Target, an ArsR family transcriptional regulator from Gryllotalpicola reticulitermitis: MTVTEQSDVVPEAVGRFKDAISADSRLLVLLRLLRQPQTFPQLVAALDVSPAGCRQALDALEKAGYITPDAPGSGLRKRPNTVFCVVRGAIAADLGELVRAFAS

Starting nanobody, numbered sequentially rather than by an antibody scheme: EVQLVESGGGLVQPGGSLRLSCAASGYTFSIDETGWYRQAPGKGREFVAAIDTDGDTTYADSVKGRFTISRDNSKNTVYLQMNSLRAEDTAVYYCAANDARTWDIKYWGQGTQVTVSS

Structure prediction before any mutation:
């Protein structure tokens, strides 16, 4: 904020990214989805995550806008066939803000 | 500071039944979900079933209709009733519990062997 003397506030993008990966299960789920889209049962089967941990991770990643379900009525109420996909543009935008925050 | 102890494994014929127990001790109110995982020789560890403190259950597709997870809060114990056992159910079964703050799996038991001989 070059015009104001506004002080130490966590930029929204930095806070969003921190929250989205604030637990090992959230990071594991995100990294897996970056490799390939998957359903909830596939994530639980592939990773050492609990069902509750996986649901919490998917909720956090969707809240951040980093993943999206591919099916209509997309609530994380876990239809077995719902496929979760990463939203690479949203992730890249927030990473760009992180780089600015840490490099400045 | 939570310890999980499995019991109930053994040798059983196909079509038979076993009941596994997972007794928790220590600071157990930090646990929100307890589950069972299994590892067959030469394979990765896979999810079997889990139950949370609200009683909500989740099952792997491979065990639905045959296995039932339950809990007895008075004993801090989670049970896995395994019916209609098949050779492919042979594995070491591990109990695991999450940390309620992070939802990550934090505690693992030592494992109990289940062998279904055909």
């Amino acid at each position: 904020m070059t015009v104001t003397e506004q002080s130490d506030v966590v930029p929204e993008a930095v806070g969003r990214f921190k929250d989205a990966i604030s637990a090992d299960s959230r990071l594991l789920v995100l990294l897996r989805l970056l490799r390939q889209p998957q359903t909830f049962p596939q994530l639980v089967a592939a990773l050492d995550v609990s069902p509750a941990g996986c649901r919490q991770a998917l909720d956090a990643l969707e809240k951040a806008g980093y993943i999206t379900p591919d099916a209509p009525g997309s609530g994380l109420r876990k239809r077995p066939n719902t496929v979760f996909c990463v939203v690479r543009g949203a992730i890249a935008a927030d990473l760009g803000e992180l780089v600015r925050a840490f490099a400045s | 500071e939570v310890q999980l102890v499995e019991s109930g494994g053994g040798l059983v014929q196909p079509g038979g039944s076993l009941r596994l127990s997972c007794a928790a001790s220590g600071y157990t109110f930090s646990i929100d979900e307890t589950g069972w995982y299994r590892q067959a020789p030469g394979k990765g560890r896979e999810f079997v079933a889990a139950i949370d403190t609200d009683g909500d259950t989740t099952y792997a597709d491979s065990v639905k209709g045959r296995f039932t997870i339950s809990r007895d809060n008075s004993k801090n114990t989670v049970y896995l009733q395994m019916n209609s056992l098949r050779a492919e159910d042979t594995a070491v079964y591990y109990c695991a519990a999450n940390d309620a703050r992070t939802w990550d799996i934090k505690y693992w038991g030592q494992g109990t062997q289940v062998t279904v001989s055909s």

All structures here were predicted, and each binding outcome was computed from the modelled interface rather than measured.

## Mutant 1

E33L/T58S/W103V/I105F sharply decreased predicted affinity relative to the starting nanobody. In CDR1, E33 had hydrogen-bonded to target S50 and the backbone of A52, which a leucine side chain cannot do. T58 in CDR2 had rested on target P51, while in CDR3, W103 had covered target A52 and Q56 and I105 had met target V49 and S50. The mutant could not be placed reliably, so its own contacts were unknown.

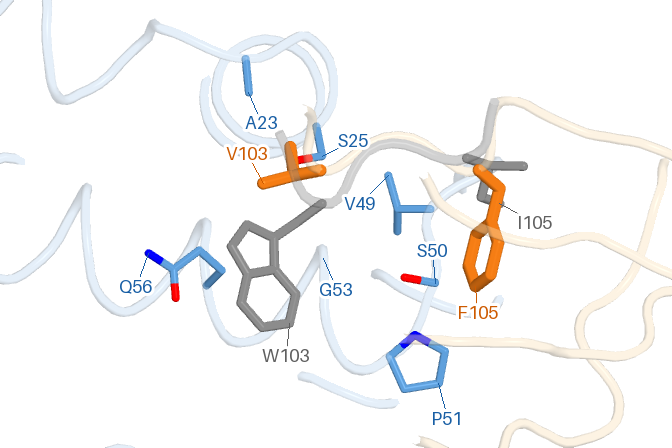
W103V/I105F on the starting pose near target V49, S50 and Q56, with old side chains gray, new ones orange and target residues blue. Dashes in these pictures mark polar contacts in a single prediction; the description keeps to bonds found in a majority of the models.

## Mutant 2

With E33Y/D104E/I105L, predicted affinity fell steeply and no dependable pose emerged. Binder D104 had hydrogen-bonded to target S25 and the backbone of D24 and S25, despite the nearby negative charge of D24. Glutamate keeps the carboxylate but may reach too far for those bonds. The bulky Y33 and reshaped L105 could equally have contributed.

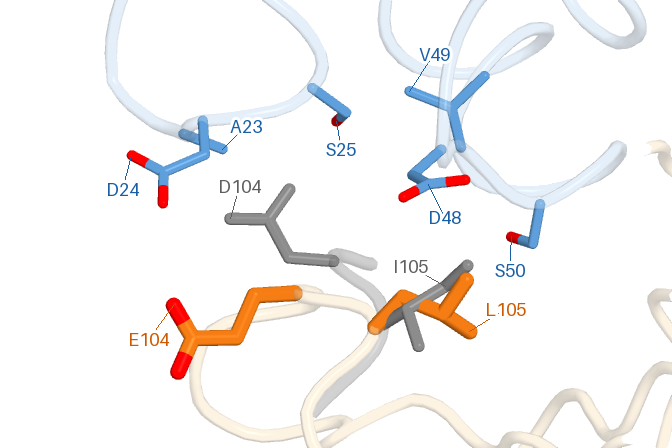
D104E/I105L overlaid on the starting pose near target D24, S25 and V49.

## Mutant 3

T58K/A100K/T102S/W103Y gave a large decrease in predicted affinity. Binder A100 had made no lasting contact, and T102 had only grazed target A23 and S25. More was at stake in putting a long, charged lysine against target P51 and shrinking the ring over A52 and Q56, but the model was too uncertain to assign a cause.

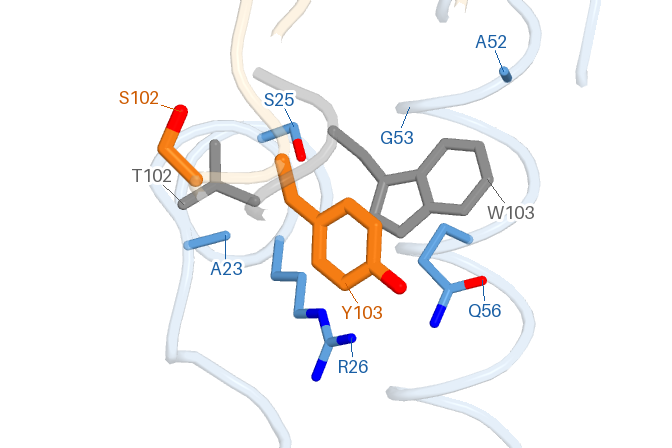
W103Y/T102S overlaid on the starting pose near target A23, A52 and Q56.

## Mutant 4

Predicted affinity dropped far below the start for T58L/T102L/W103H/D104R. Arginine might seem a good partner for target D24, but it cannot accept the backbone hydrogen bonds that binder D104 had received. Histidine also offered target A52 less surface than tryptophan. No credible complex was available to test either explanation.

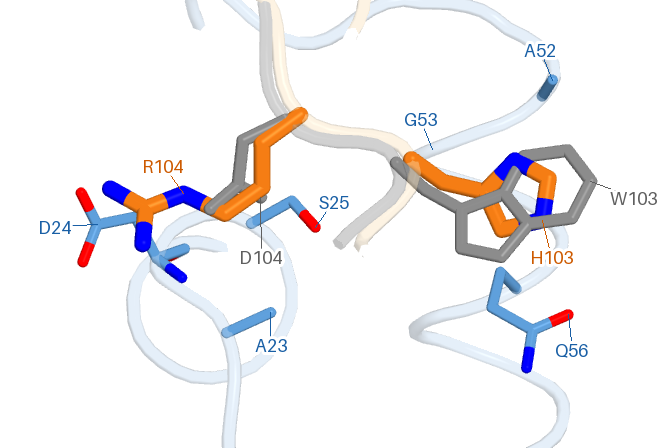
D104R/W103H overlaid on the starting pose near target D24, S25 and A52.

## Mutant 5

A50R/D104Y/I105V also decreased predicted affinity greatly, leaving the pose unresolved. The small binder A50 in CDR2 had sat against target P51, where arginine may not have had room. The other mutations removed the carboxylate at target S25 and shortened the side chain touching target V49.

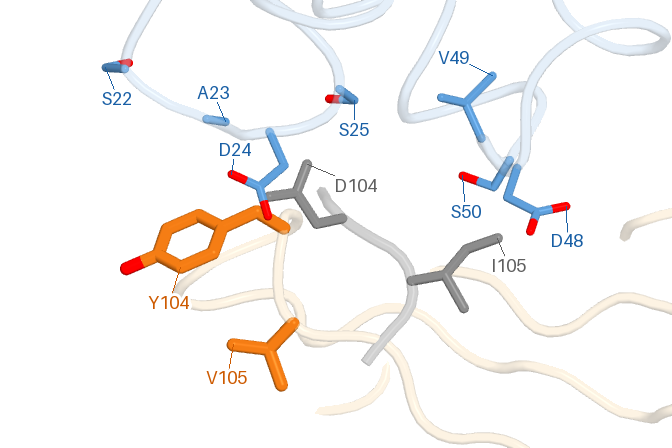
D104Y/I105V overlaid on the starting pose near target D24, S25 and V49.

## Mutant 6

D32Q/T102S/W103Y/D104P increased predicted affinity, and this mutant became the current lead. The nanobody shifted on the target. Y103 now lay against target D24 and L28, P104 met target D48, and S102 brushed target D24 and S25. Position 32 made no persistent contact before or after.

Binder D52 gained a salt bridge to target R55, and binder T58 hydrogen-bonded to R55 and contacted target F40. In exchange, the position 104 hydrogen bonds disappeared, as did the framework links from Y37 to the target V49 backbone and from R45 to target D48. Binder I105 also left V49. Removing acidic residues may have eased repulsion from the target, but no mutation was isolated. T102S and W103Y had both appeared in mutant 3, so their accompanying mutations evidently mattered.

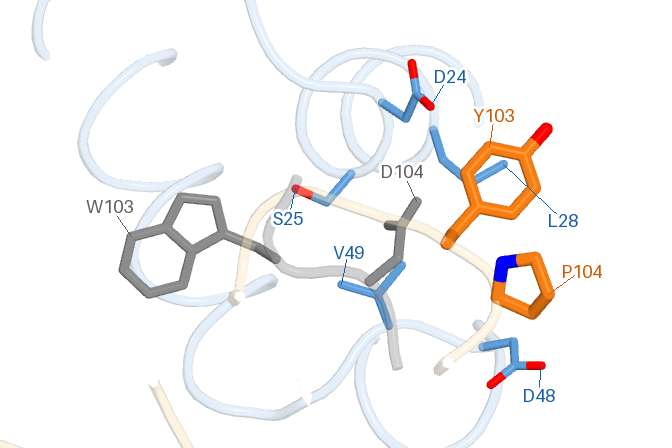
W103Y/D104P near target D24, L28 and D48, with the previous binder overlaid on the new pose.

## Mutant 7

S102T/Y103L/P104D raised predicted affinity further and was carried forward as the current lead. It differed from the start only by D32Q/W103L. The pose shifted again: D104 recovered its hydrogen bonds to target D24 and S25, and binder Y37, R45 and I105 regained their lost contacts. The links to target R55 and F40 were given up, and T102 lightly touched target A23 and Q56.

L103 nestled against target A52, G53 and Q56, and its backbone hydrogen-bonded to target S50. Leucine may fit this helix surface more closely than tryptophan, letting the loop's main chain approach. However, Q32 now skimmed target A52, and its contribution could not be separated from that of L103.

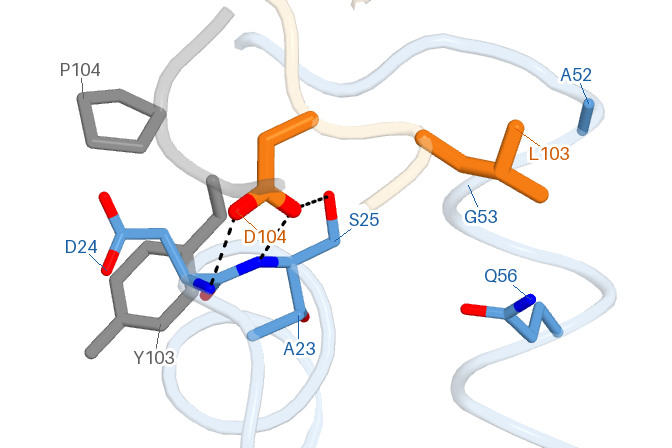
Y103L/P104D near target D24, S25, A52 and Q56, with the previous binder overlaid on the new pose.

## Mutant 8

Against the new lead, Q32D/T58I/L103Y/I105F lowered predicted affinity substantially and yielded no trustworthy pose. Aromatic rings replaced L103 at target G53 and I105 at target D48, V49 and S50, possibly crowding both sites. Tyrosine had been accommodated at 103 in mutant 6, but on a different patch of the target.

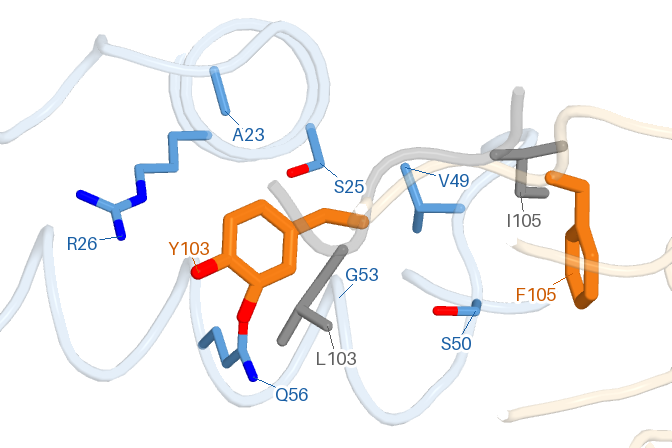
L103Y/I105F near target V49, S50, G53 and Q56.

## Mutant 9

E33G/T102S/D104Y/I105A caused a steep decrease in predicted affinity. In the current lead, E33 lay against target P51 and A52 and hydrogen-bonded to the A52 backbone. Glycine removed that side chain, alanine trimmed the contact with target V49, and tyrosine replaced the carboxylate at target S25. Together these losses plausibly explained the ill-defined complex.

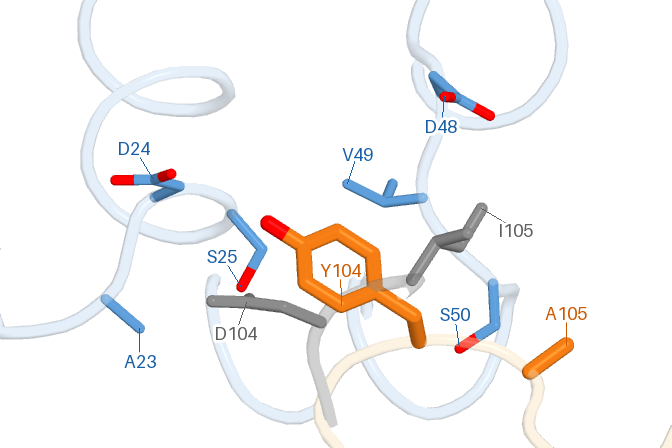
D104Y/I105A near target D24, S25, D48 and V49.

## Mutant 10

For Q32V/N98Q/L103A, predicted affinity was far lower, with no settled binding mode. N98 in CDR3 had hydrogen-bonded to target S50, and the longer glutamine may have misplaced the amide. Alanine at 103 could in principle keep the backbone bond to S50, but would cover much less of target A52, G53 and Q56.

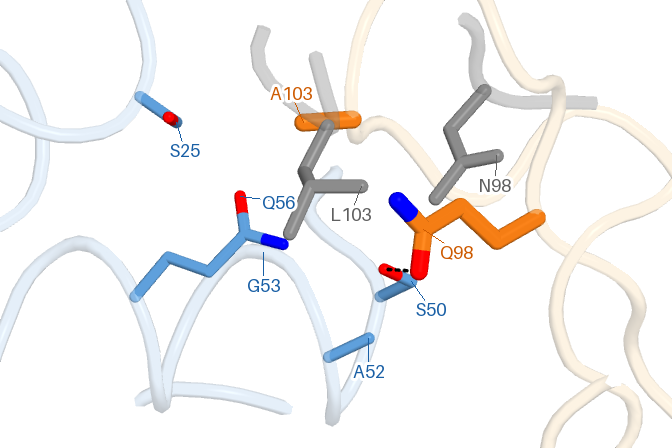
L103A/N98Q near target S50, A52 and Q56.

## Mutant 11

A50G/N98D/D104E/I105G greatly decreased predicted affinity. The glycines removed nonpolar surface that had faced target P51 and V49. N98D put a negative charge at the bond to target S50, and D104E lengthened the side chain at target S25. The pose was unreliable, so these effects could not be told apart.

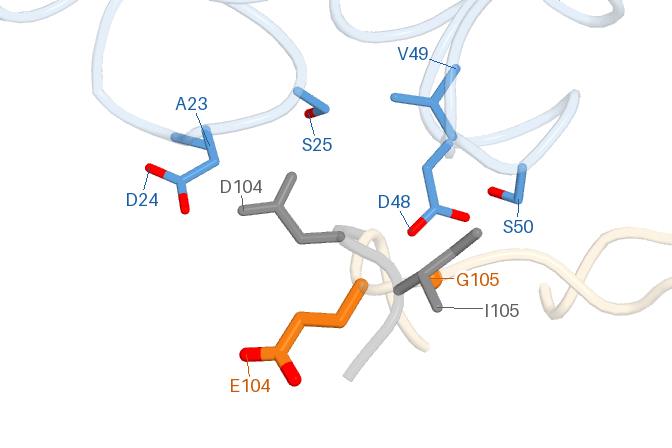
D104E/I105G near target D24, S25, V49 and S50.

## Mutant 12

A large fall in predicted affinity followed T58A/N98V/T102L/D104L. Valine and leucine resemble asparagine and aspartate in size, but their side chains cannot hydrogen-bond to target S50 or S25. Alanine also offered less to target P51. The lack of a convincing pose was consistent with these sites needing more than bulk.

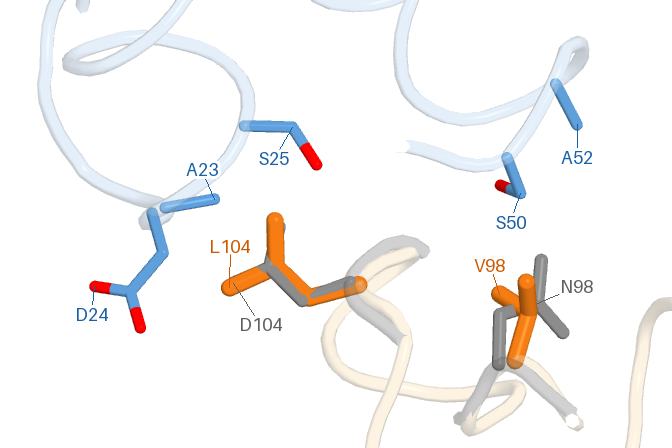
D104L/N98V overlaid on the lead's pose near target D24, S25 and S50.

## Mutant 13

E33S/A50L/T58E/D104M left predicted affinity far below the current lead and the placement uncertain. Binder E33, A50 and T58 had all touched target P51, so this mutant shortened, enlarged and charged the lining of that site at once. Methionine avoided repulsion from target D24, but probably sacrificed the hydrogen bonds there.

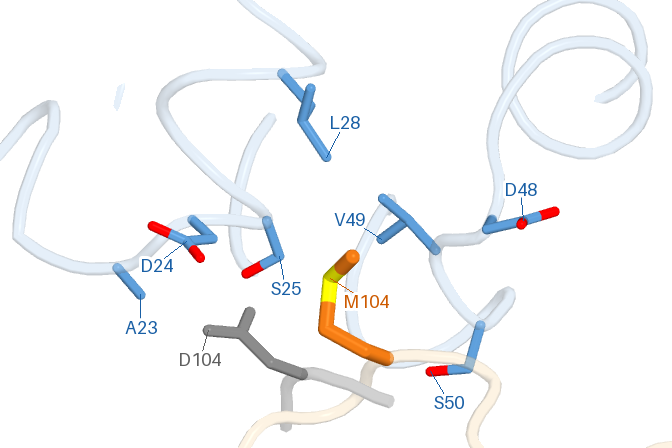
D104M near target A23, D24 and S25.

## Mutant 14

N98K/L103V/D104E/I105A sharply reduced predicted affinity, and the complex was poorly defined. The hydrogen-bonding side chains facing target S50 and S25 grew longer, while the hydrophobic ones facing target A52 and V49 grew shorter. CDR3 may no longer have matched the spacing of these sites.

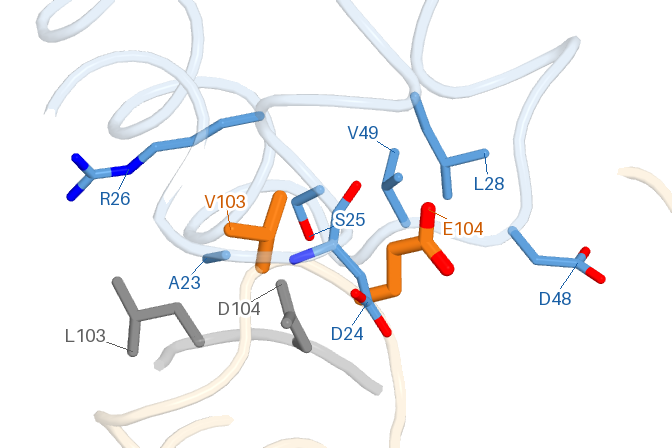
L103V/D104E overlaid on the lead's pose near target D24, S25 and V49.

## Mutant 15

Predicted affinity decreased heavily with T102S/L103P/D104Q/I105V. Proline restricts the main chain and lacks an amide hydrogen, so it may have disturbed the backbone bond from position 103 to target S50. Glutamine offered target S25 a longer, neutral partner. Without a reliable structure, both explanations remained tentative.

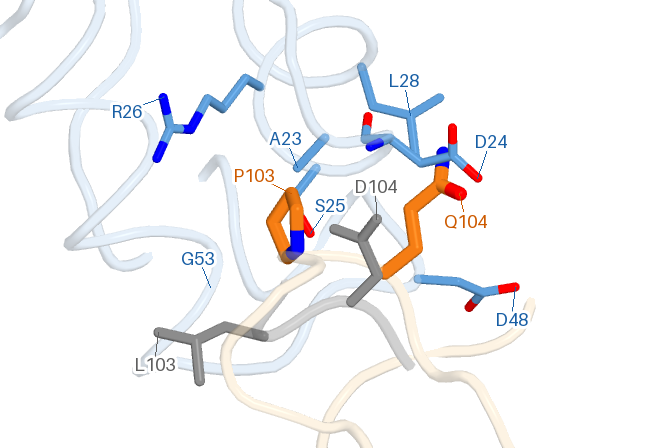
L103P/D104Q overlaid on the lead's pose near target D24, S25 and G53.

## Mutant 16

T102L/L103I/I105V produced a large decrease in predicted affinity and no secure pose, although the changes at 103 and 105 were conservative. Isoleucine branches closer to the backbone than leucine and may have fitted poorly against target G53. Valine shortened the reach toward target V49, and L102 added bulk where threonine had scarcely met the target.

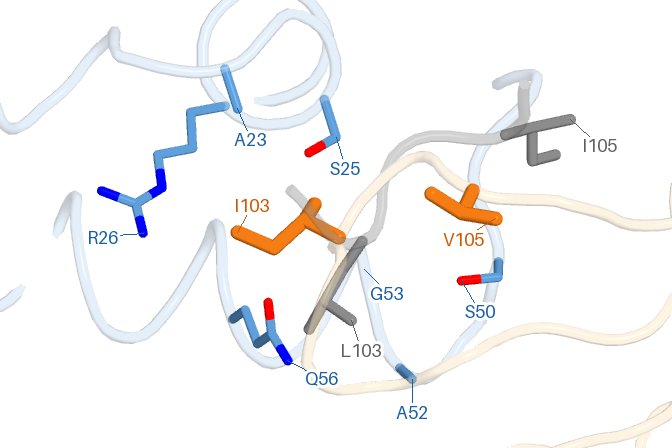
L103I/I105V near target S50, A52, G53 and Q56.

## Mutant 17

With E33Q/L103G/D104L, predicted affinity again fell a long way. Q33 could in principle still bond to the target A52 backbone. G103, however, had no side chain to lay against target A52 and Q56, and L104 had no polar group for target S25. The model did not resolve which loss mattered.

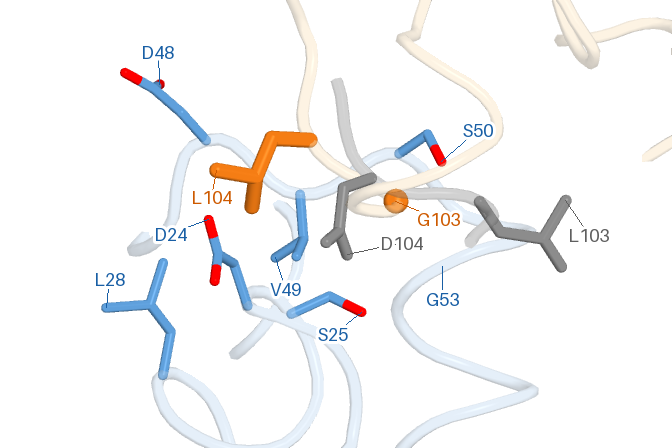
D104L/L103G near target D24, S25, S50 and G53.

## Mutant 18

Q32D/T58K/T102S/K106A steeply decreased predicted affinity. The pose became unreliable even though the main CDR3 contact residues were retained. Binder Q32 and T102 had touched the target only lightly, and K106 had no stable contact. Lysine beside target P51 was one suspect and the restored charge at 32 another, but the contacts did not clearly explain so large a drop.

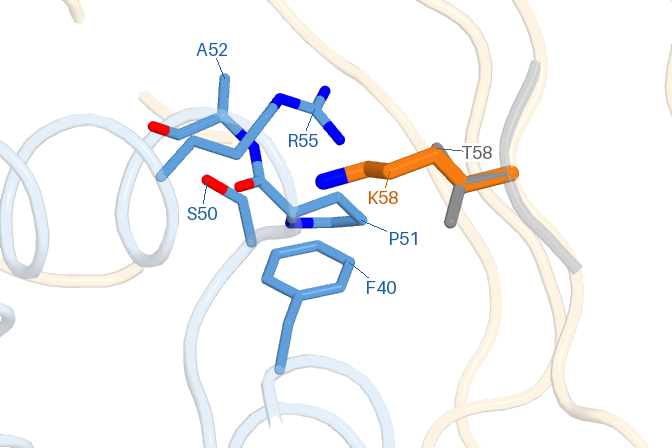
T58K overlaid on the lead's pose near target F40, P51 and R55.

## Mutant 19

E33M/T58L/D104I brought a large decrease in predicted affinity, with no well-supported pose. Hydrophobic side chains replaced polar ones facing target A52, P51 and S25. Any added packing apparently failed to make up for the hydrogen bonds of binder E33 and D104.

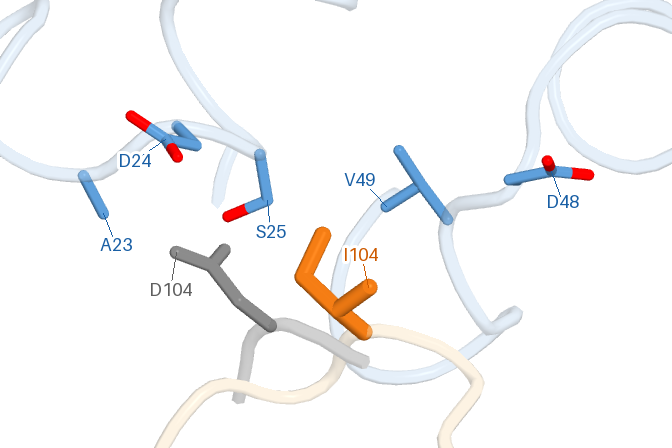
D104I near target A23, D24 and S25.

## Final design and target preferences

Mutant 7 was the best design overall. It carried D32Q/W103L and had much higher predicted affinity than the start, although its interface was modelled with only moderate confidence.

Final sequence: EVQLVESGGGLVQPGGSLRLSCAASGYTFSIQETGWYRQAPGKGREFVAAIDTDGDTTYADSVKGRFTISRDNSKNTVYLQMNSLRAEDTAVYYCAANDARTLDIKYWGQGTQVTVSS

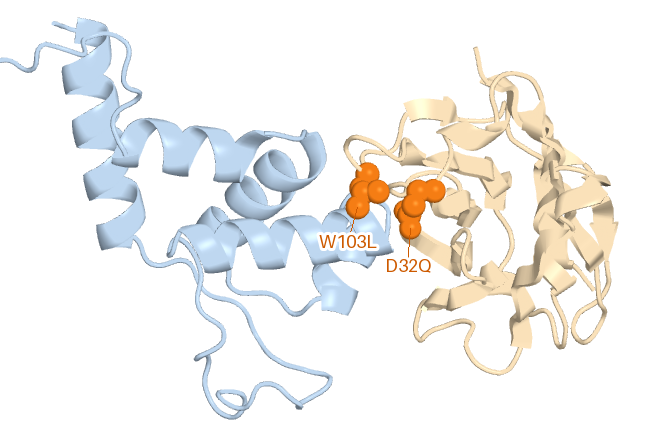
The final complex, with the target pale blue, the binder pale orange and the D32Q/W103L side chains as orange spheres.

The predictions favored a binder that gripped target D48 through Q56 while also reaching A23 through S25. In CDR3, they favored leucine at 103 against target A52, G53 and Q56, and isoleucine at 105 along target D48, V49 and S50. They also favored asparagine at 98 for target S50 and aspartate at 104 for target S25 and the adjoining backbone. Proline served at 104 only in a shifted pose.

Outside CDR3, the preferred design kept E33 at target A52 and the compact A50 and T58 around target P51, with a neutral glutamine at 32. The framework contributed too: F47 met target V44 and P51, Y37 bonded to the target V49 backbone, and R45 and W108 engaged target D48.

In this pose, the predictions argued against long or charged side chains at 50 and 58, against resizing or rebranching L103 and I105, and against lengthening N98 and D104 or making them or E33 hydrophobic. Every mutant carried several mutations, so these preferences describe a combination that fitted rather than the proven effect of each residue.